# Designing a nanobody against an AlpA family protein

Our target was the AlpA family phage regulatory protein from Thiothrix.

Target sequence: MTEVTQQTRAQRQAERLHFNKIAAENFPQVGNVRANQSAAYLGLGLSTFWLYVEQGRIKRPIKYGVRVSVWDAVYIHQLRETGIPPAPKKTAGEAA

Starting nanobody: EVQLVESGGGVVQPGGSLRLSCAASGFTFSTSEMYWYRQAAGIERELIASIDPLGDADYVDSVKGRFTISRDNSENTMYLQMNSLRAEDTGLYYCAAEVKLGSGYSQDYWGQGTLVTVSS

Computed backbone of the complex, before any changes:
Amino acid sequence: MTEVTQQTRAQRQAERLHFNKIAAENFPQVGNVRANQSAAYLGLGLSTFWLYVEQGRIKRPIKYGVRVSVWDAVYIHQLRETGIPPAPKKTAGEAA
Amino acid sequence: EVQLVESGGGVVQPGGSLRLSCAASGFTFSTSEMYWYRQAAGIERELIASIDPLGDADYVDSVKGRFTISRDNSENTMYLQMNSLRAEDTGLYYCAAEVKLGSGYSQDYWGQGTLVTVSS
């Protein structure tokens, strides 16, 4: 069995652009979306999406049901249209 | 290749404490939502705690204030600190992960469970 184990930089970029196009074409207009859907729609890797949530640049999820973290699709759509804001100014020491 | 291995179960008196661990491998732990479930004899398996990639936790009412879920993304390990244990907490405790697969799919994976017995 022979497997192709090496991708070029161009191949990796093309795959990301293809995946992002599919995600944008299938993103719901309303309702709840998951982290991986939202990241793809925004053109972010999943780890970067969660970093932005940690930084407060993207809202923390709603816990929908006992097992599911979701965002409002309208909110994620608005982020794409208006840009993801910078992290809020931190008020150090007051959140004790 | 996905593996979840629980440890830390045992026999403890009411009011006692145990700390469970779940060692994870074979997937990207740091972006996966993680869960603890338990199953008492004759009862359906029950979600008791969840933790997202940022460490934000949620609990069912029966354990809130007594149990604390946590994770260490650098060690690929999730924990459950169980305090003020009661007989009703006796059961098999399972670690679970929602693992993101390609194409937007995810799939649940389960450990084998670790037994917790609370008895006088």

Every structure and binding outcome here was predicted by computer rather than measured.

## 1. E33F/L54V

Let's begin with the binder's E33, in CDR1, which hydrogen-bonded to target S69, and its L54, in CDR2, which lay against target W50, V53 and E54. In predicted binding, E33F/L54V was on par with the start, which remained the running best.

F33 rested on target W50 and S69, and V54 kept leucine's partners while adding target R60. Elsewhere, binder D58 gained a salt bridge to target K63, while binder Y35 lost its hydrogen bond to the backbone of target R67. Gains and losses may have cancelled.

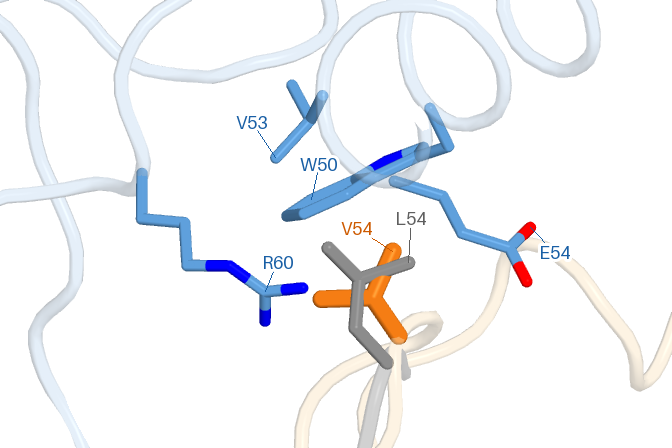
L54V, with the old side chain in gray, the new one in orange, and target W50, V53, E54 and R60 in blue. These views use one predicted model apiece and draw its polar contacts as dashes; the text counts only contacts that most of the models share.

## 2. D56F

Further along CDR2, D56 formed a salt bridge with target R60. Carrying D56F, the nanobody was predicted to be a weaker binder than the running best.

No reliable pose emerged. The lost charge, the bulky ring, or both could have been responsible.

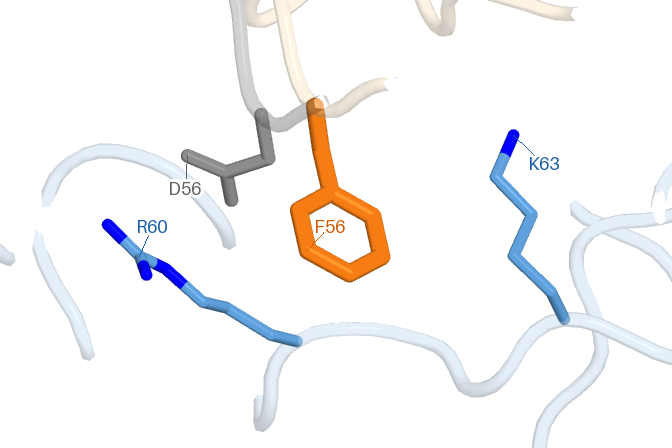
D56F beside target R60 and K63.

## 3. E33F/S50I

This variant changed binder E33, the partner of target S69, along with S50 in CDR2, which only grazed target V66. For this binder, E33F/S50I hindered predicted binding.

The complex could not be placed with confidence. Since F33 had been tolerated earlier, suspicion fell on the larger, branched isoleucine, though it was never tested alone.

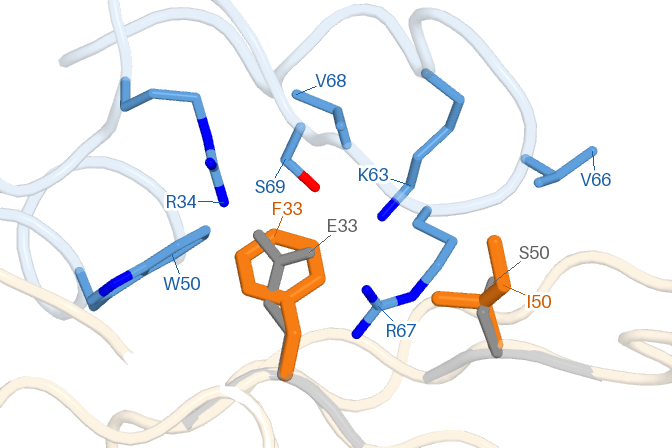
E33F/S50I laid onto the earlier pose, near target W50, V66 and S69.

## 4. K100M/L101F

Now to CDR3, where K100 touched target L46 and sat near the similarly positive target R34, while L101 had no steady partner. For K100M/L101F, predicted binding was much higher, and this variant became the running best.

M100 settled against target R34, A35 and N36, and the backbone of F101 hydrogen-bonded to that same N36. Methionine plausibly removed the repulsion while keeping a long, flexible chain, but the credit belonged to the pair.

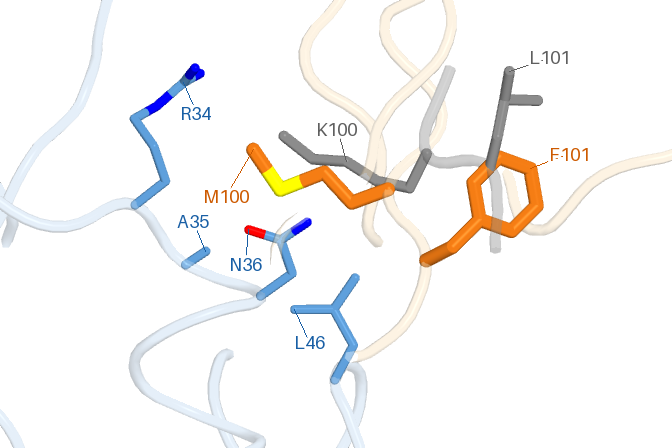
K100M/L101F with target R34, A35, N36 and L46.

## 5. F101H

The binder's new F101 held target N36 through its backbone. The computed outcome for F101H, compared with the running best, was a wash, so phenylalanine stayed.

Histidine made the same bond, and binder S103 picked up a contact with target F19. The kind of ring apparently mattered little where the main chain made the contact.

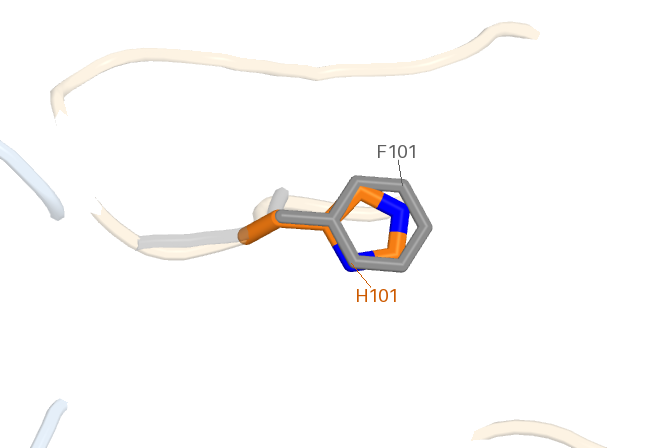
F101H, with no target residue close enough to be drawn.

## 6. Y35D

Back in CDR1, Y35 leaned on target R67 and hydrogen-bonded to its backbone. In modelled binding, Y35D made the binder inferior to the running best.

Aspartate did form a salt bridge with that arginine. However, hydrogen bonds disappeared between binder Y37 and target R67, and between binder S50 and the backbone of target V66. The new charge pair probably could not repay the disturbance around it.

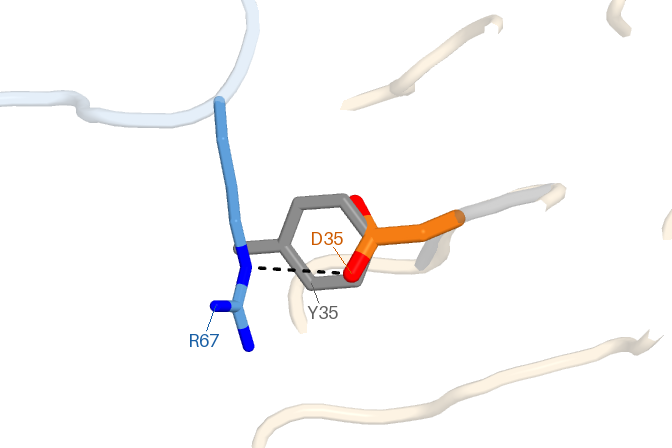
Y35D beside target R67.

## 7. M100F

In CDR3, M100 lay along target R34, A35 and N36. With M100F, the nanobody was expected to bind more weakly than the running best.

The ring reached target L46 and kept the other partners except A35. A rigid aromatic group perhaps followed this surface less well than flexible methionine.

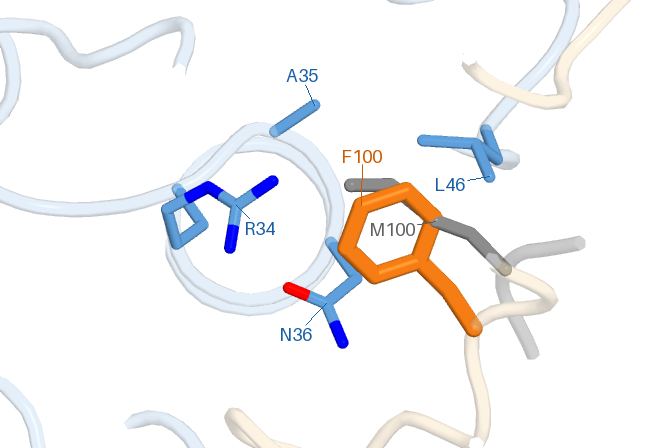
M100F among target R34, A35, N36 and L46.

## 8. M100S/D108E

Here the same methionine changed together with D108, also in CDR3, which formed a salt bridge with target R67. M100S/D108E severely hindered predicted binding.

E108 kept the bridge, but S100 touched only target N36, and binder F101 lost its backbone bond to that residue. Serine may have been too small to support the loop, although the longer glutamate could also have contributed.

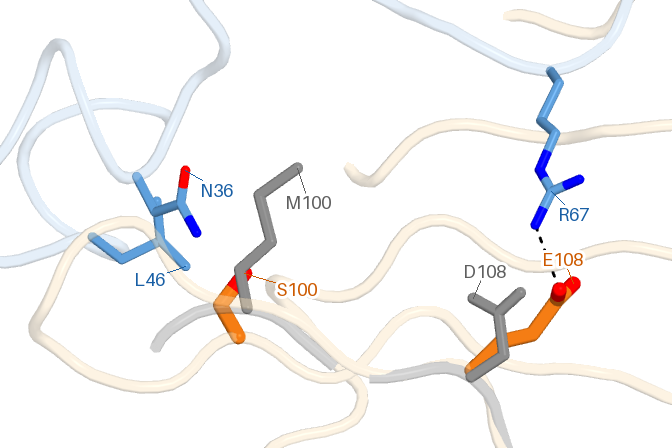
M100S/D108E with target N36, L46 and R67.

## 9. P53L/S103E

P53, in CDR2, sat against target W50, while S103, in CDR3, just brushed target A40. For P53L/S103E, computed binding was far lower than for the running best.

There was no trustworthy pose to inspect. Losing proline's rigidity beside the tryptophan was one possible cause, and adding a charge to CDR3 was another.

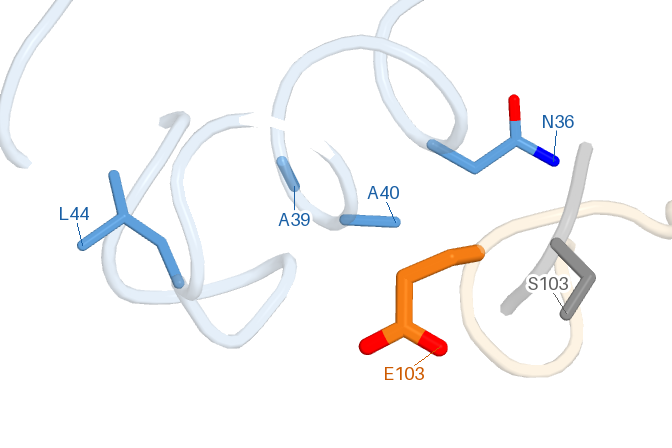
S103E laid onto the earlier pose, near target N36, A39, A40 and L44.

## 10. D52T/P53G

Next came neighbours in CDR2: D52, which formed a salt bridge with target K63, and P53, on target W50. The predicted outcome for D52T/P53G, against the running best, was a large loss.

Again the pose was uncertain. Threonine lacks the negative charge and glycine loosens the backbone, so together they may have cost the loop both an anchor and its shape.

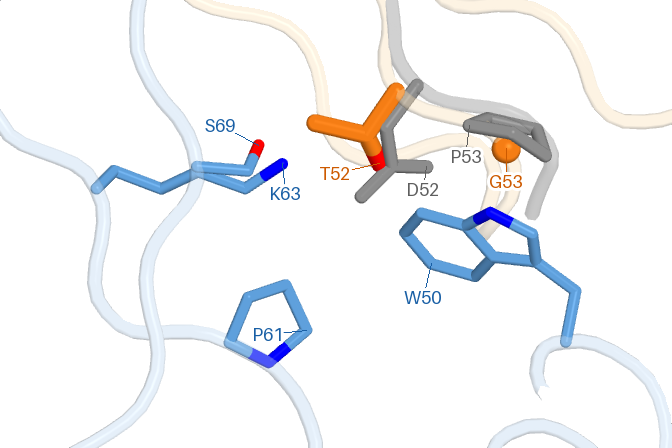
D52T/P53G laid onto the earlier pose, near target W50, P61, K63 and S69.

## 11. G102P

G102, in CDR3, had no lasting contact with the target. In predicted binding, G102P made the binder superior to the running best, and the swap was carried forward.

Proline itself only skimmed target F19, N20 and A40. But binder S103 now rested on target F19, and the backbone of binder G104 bonded to target N36. By restricting the backbone, proline likely helped position its neighbours.

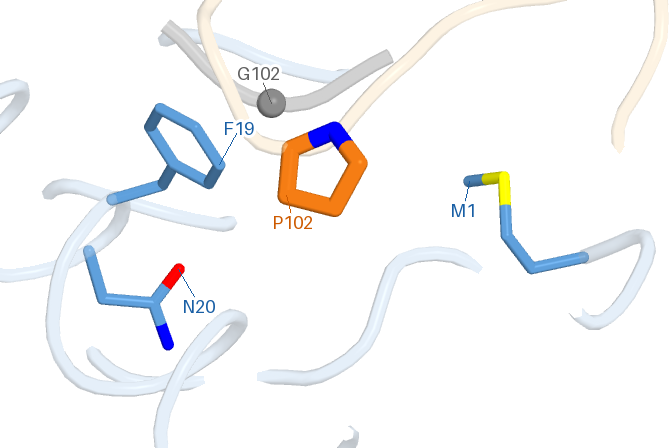
G102P with target M1, F19 and N20.

## 12. E98D/Y105F

Still in CDR3, E98 formed a salt bridge with target R34, and the backbone of Y105 bonded to target N36. Carrying E98D/Y105F, the nanobody was modelled as a far weaker binder than the running best.

D98 retained the bridge, while F105 lost the backbone bond and scarcely reached target N36. That loss, or strain from the shorter acid, might explain the drop.

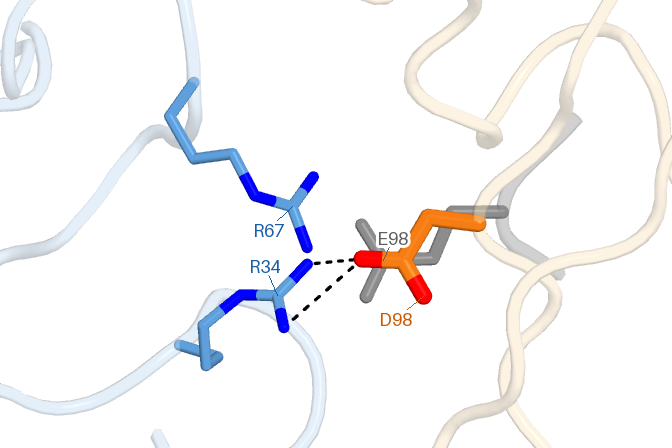
E98D with target R34 and R67.

## 13. Y105S

What about binder Y105 alone, with its backbone bond to target N36? Y105S was predicted to be roughly binding-neutral, and the running best kept tyrosine.

Serine preserved the bond, so the ring seemed dispensable. That pointed toward E98D in the previous variant, without clearing phenylalanine.

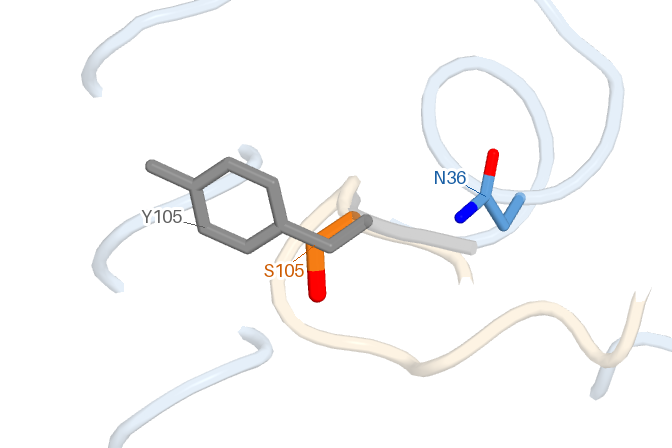
Y105S beside target N36.

## 14. E33F/D56G

This variant altered binder E33, hydrogen-bonded to target S69, and binder D56, paired with target R60. For E33F/D56G, predicted binding was higher, giving a new running best.

F33 lay against target W50 and S69, while G56 gave up the bridge and only grazed target K63. Salt bridges appeared from binder D58 to target K63 and from binder E98 to target R67, although binder Y35 lost its bond to that arginine's backbone.

Evidently the charge at binder position 56 was not essential. Glycine may have given the new aromatic contact room to settle, but neither swap was tested alone.

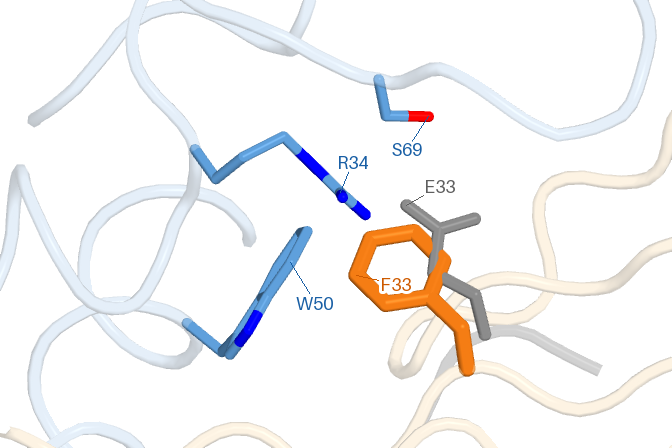
E33F with target R34, W50 and S69.

## 15. F33P/Q107E

In CDR1, F33 now touched target W50 and S69, whereas Q107, in CDR3, had no regular partner. The computed outcome for F33P/Q107E, relative to the running best, was a loss.

Neither new residue held a steady target contact. Removing the aromatic packing was the simplest explanation, though the added charge could not be excluded.

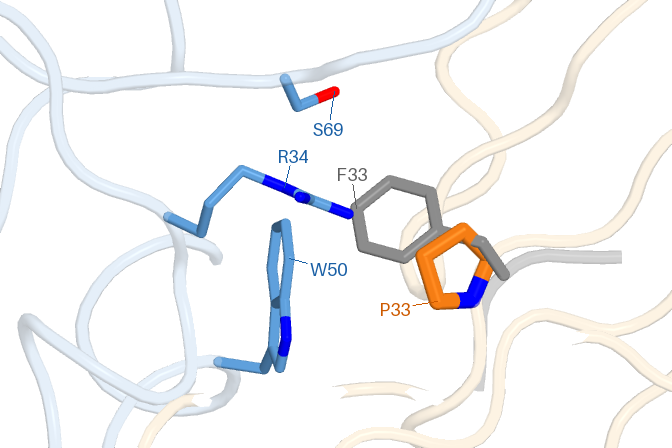
F33P near target R34, W50 and S69.

## 16. Y35E/E98Y

The binder's Y35 rested on target R67, and its E98 bridged target R34 and R67. In predicted binding, Y35E/E98Y made the binder far inferior to the running best.

E35 formed a salt bridge with target R67, which binder Y98 and F33 also touched, but the bridges from position 98 were gone. Binder L47 lost touch with target R67, and binder S50 and D58 lost interactions with target V66. As with Y35D, an acid at position 35 seemed to come at its neighbours' expense.

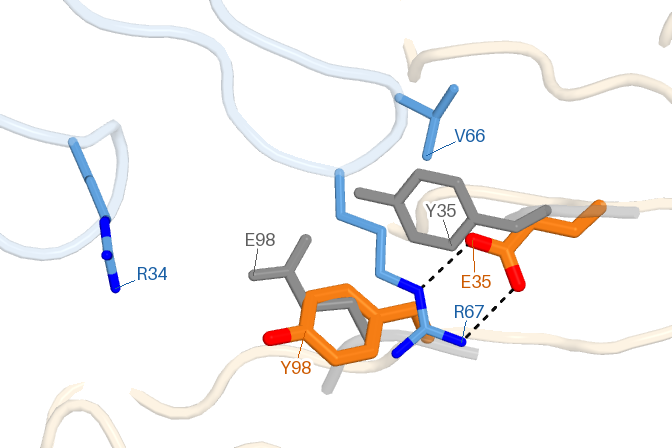
Y35E/E98Y with target R34, V66 and R67.

## 17. E98Q/G104H

In CDR3, E98 paired with target R34 and R67, while G104 lightly touched target N36 and Q37. E98Q/G104H greatly hindered predicted binding.

No dependable pose was found. Glutamine cannot form salt bridges, and histidine may have crowded the loop, so either swap could have been costly.

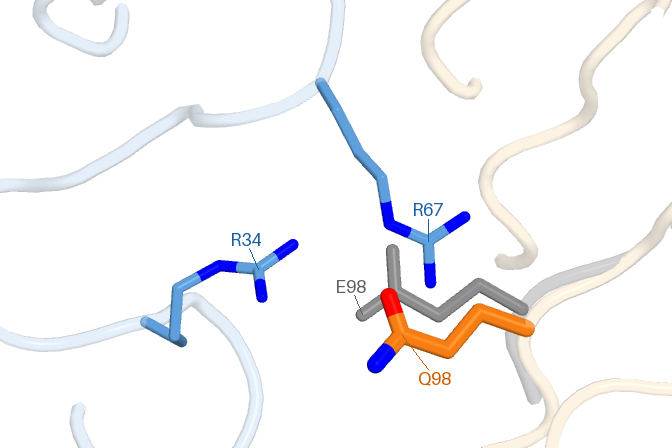
E98Q laid onto the earlier pose, near target R34 and R67.

## What this target wants from a binder

The overall best carried E33F/D56G/K100M/L101F/G102P. It was predicted to bind far better than the start, with a confidently modelled interface.

Final nanobody: EVQLVESGGGVVQPGGSLRLSCAASGFTFSTSFMYWYRQAAGIERELIASIDPLGGADYVDSVKGRFTISRDNSENTMYLQMNSLRAEDTGLYYCAAEVMFPSGYSQDYWGQGTLVTVSS

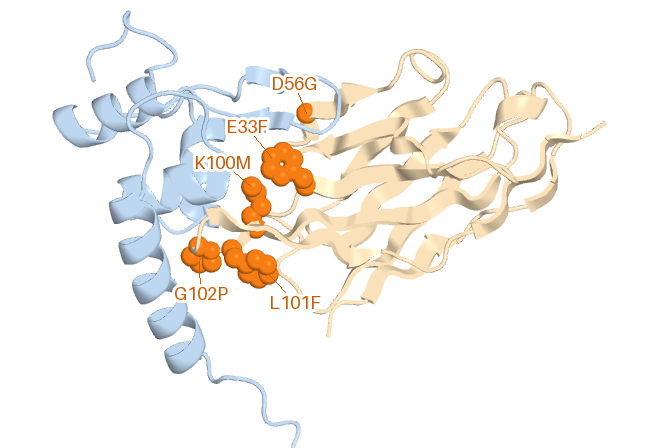
The whole final complex, with the target pale blue, the binder pale orange, and side chains that differ from the start as orange spheres.

So what did the predictions favor? First, well-placed acids facing positive charges: binder E98 at target R34 and R67, binder D108 at target R67, and binder D52 and D58 at target K63. Around target V66 and R67, they favored the packing and hydrogen bonds of binder Y35, Y37, L47 and S50.

Second, they favored a largely nonpolar cover for target W50, supplied by binder T31, F33, P53 and L54. Third, they favored a CDR3 with flexible, uncharged methionine at 100 and proline at 102 beside target F19. Binder positions 101 and 105 bonded to target N36 through their backbones and tolerated some change of side chain.

The predictions disfavored an acid at binder position 35 and phenylalanine at 56 or 100. Less certainly, because those swaps came in pairs, they argued against lysine or serine at 100, isoleucine at 50, proline at 33, and replacing the binder's D52, P53 or E98.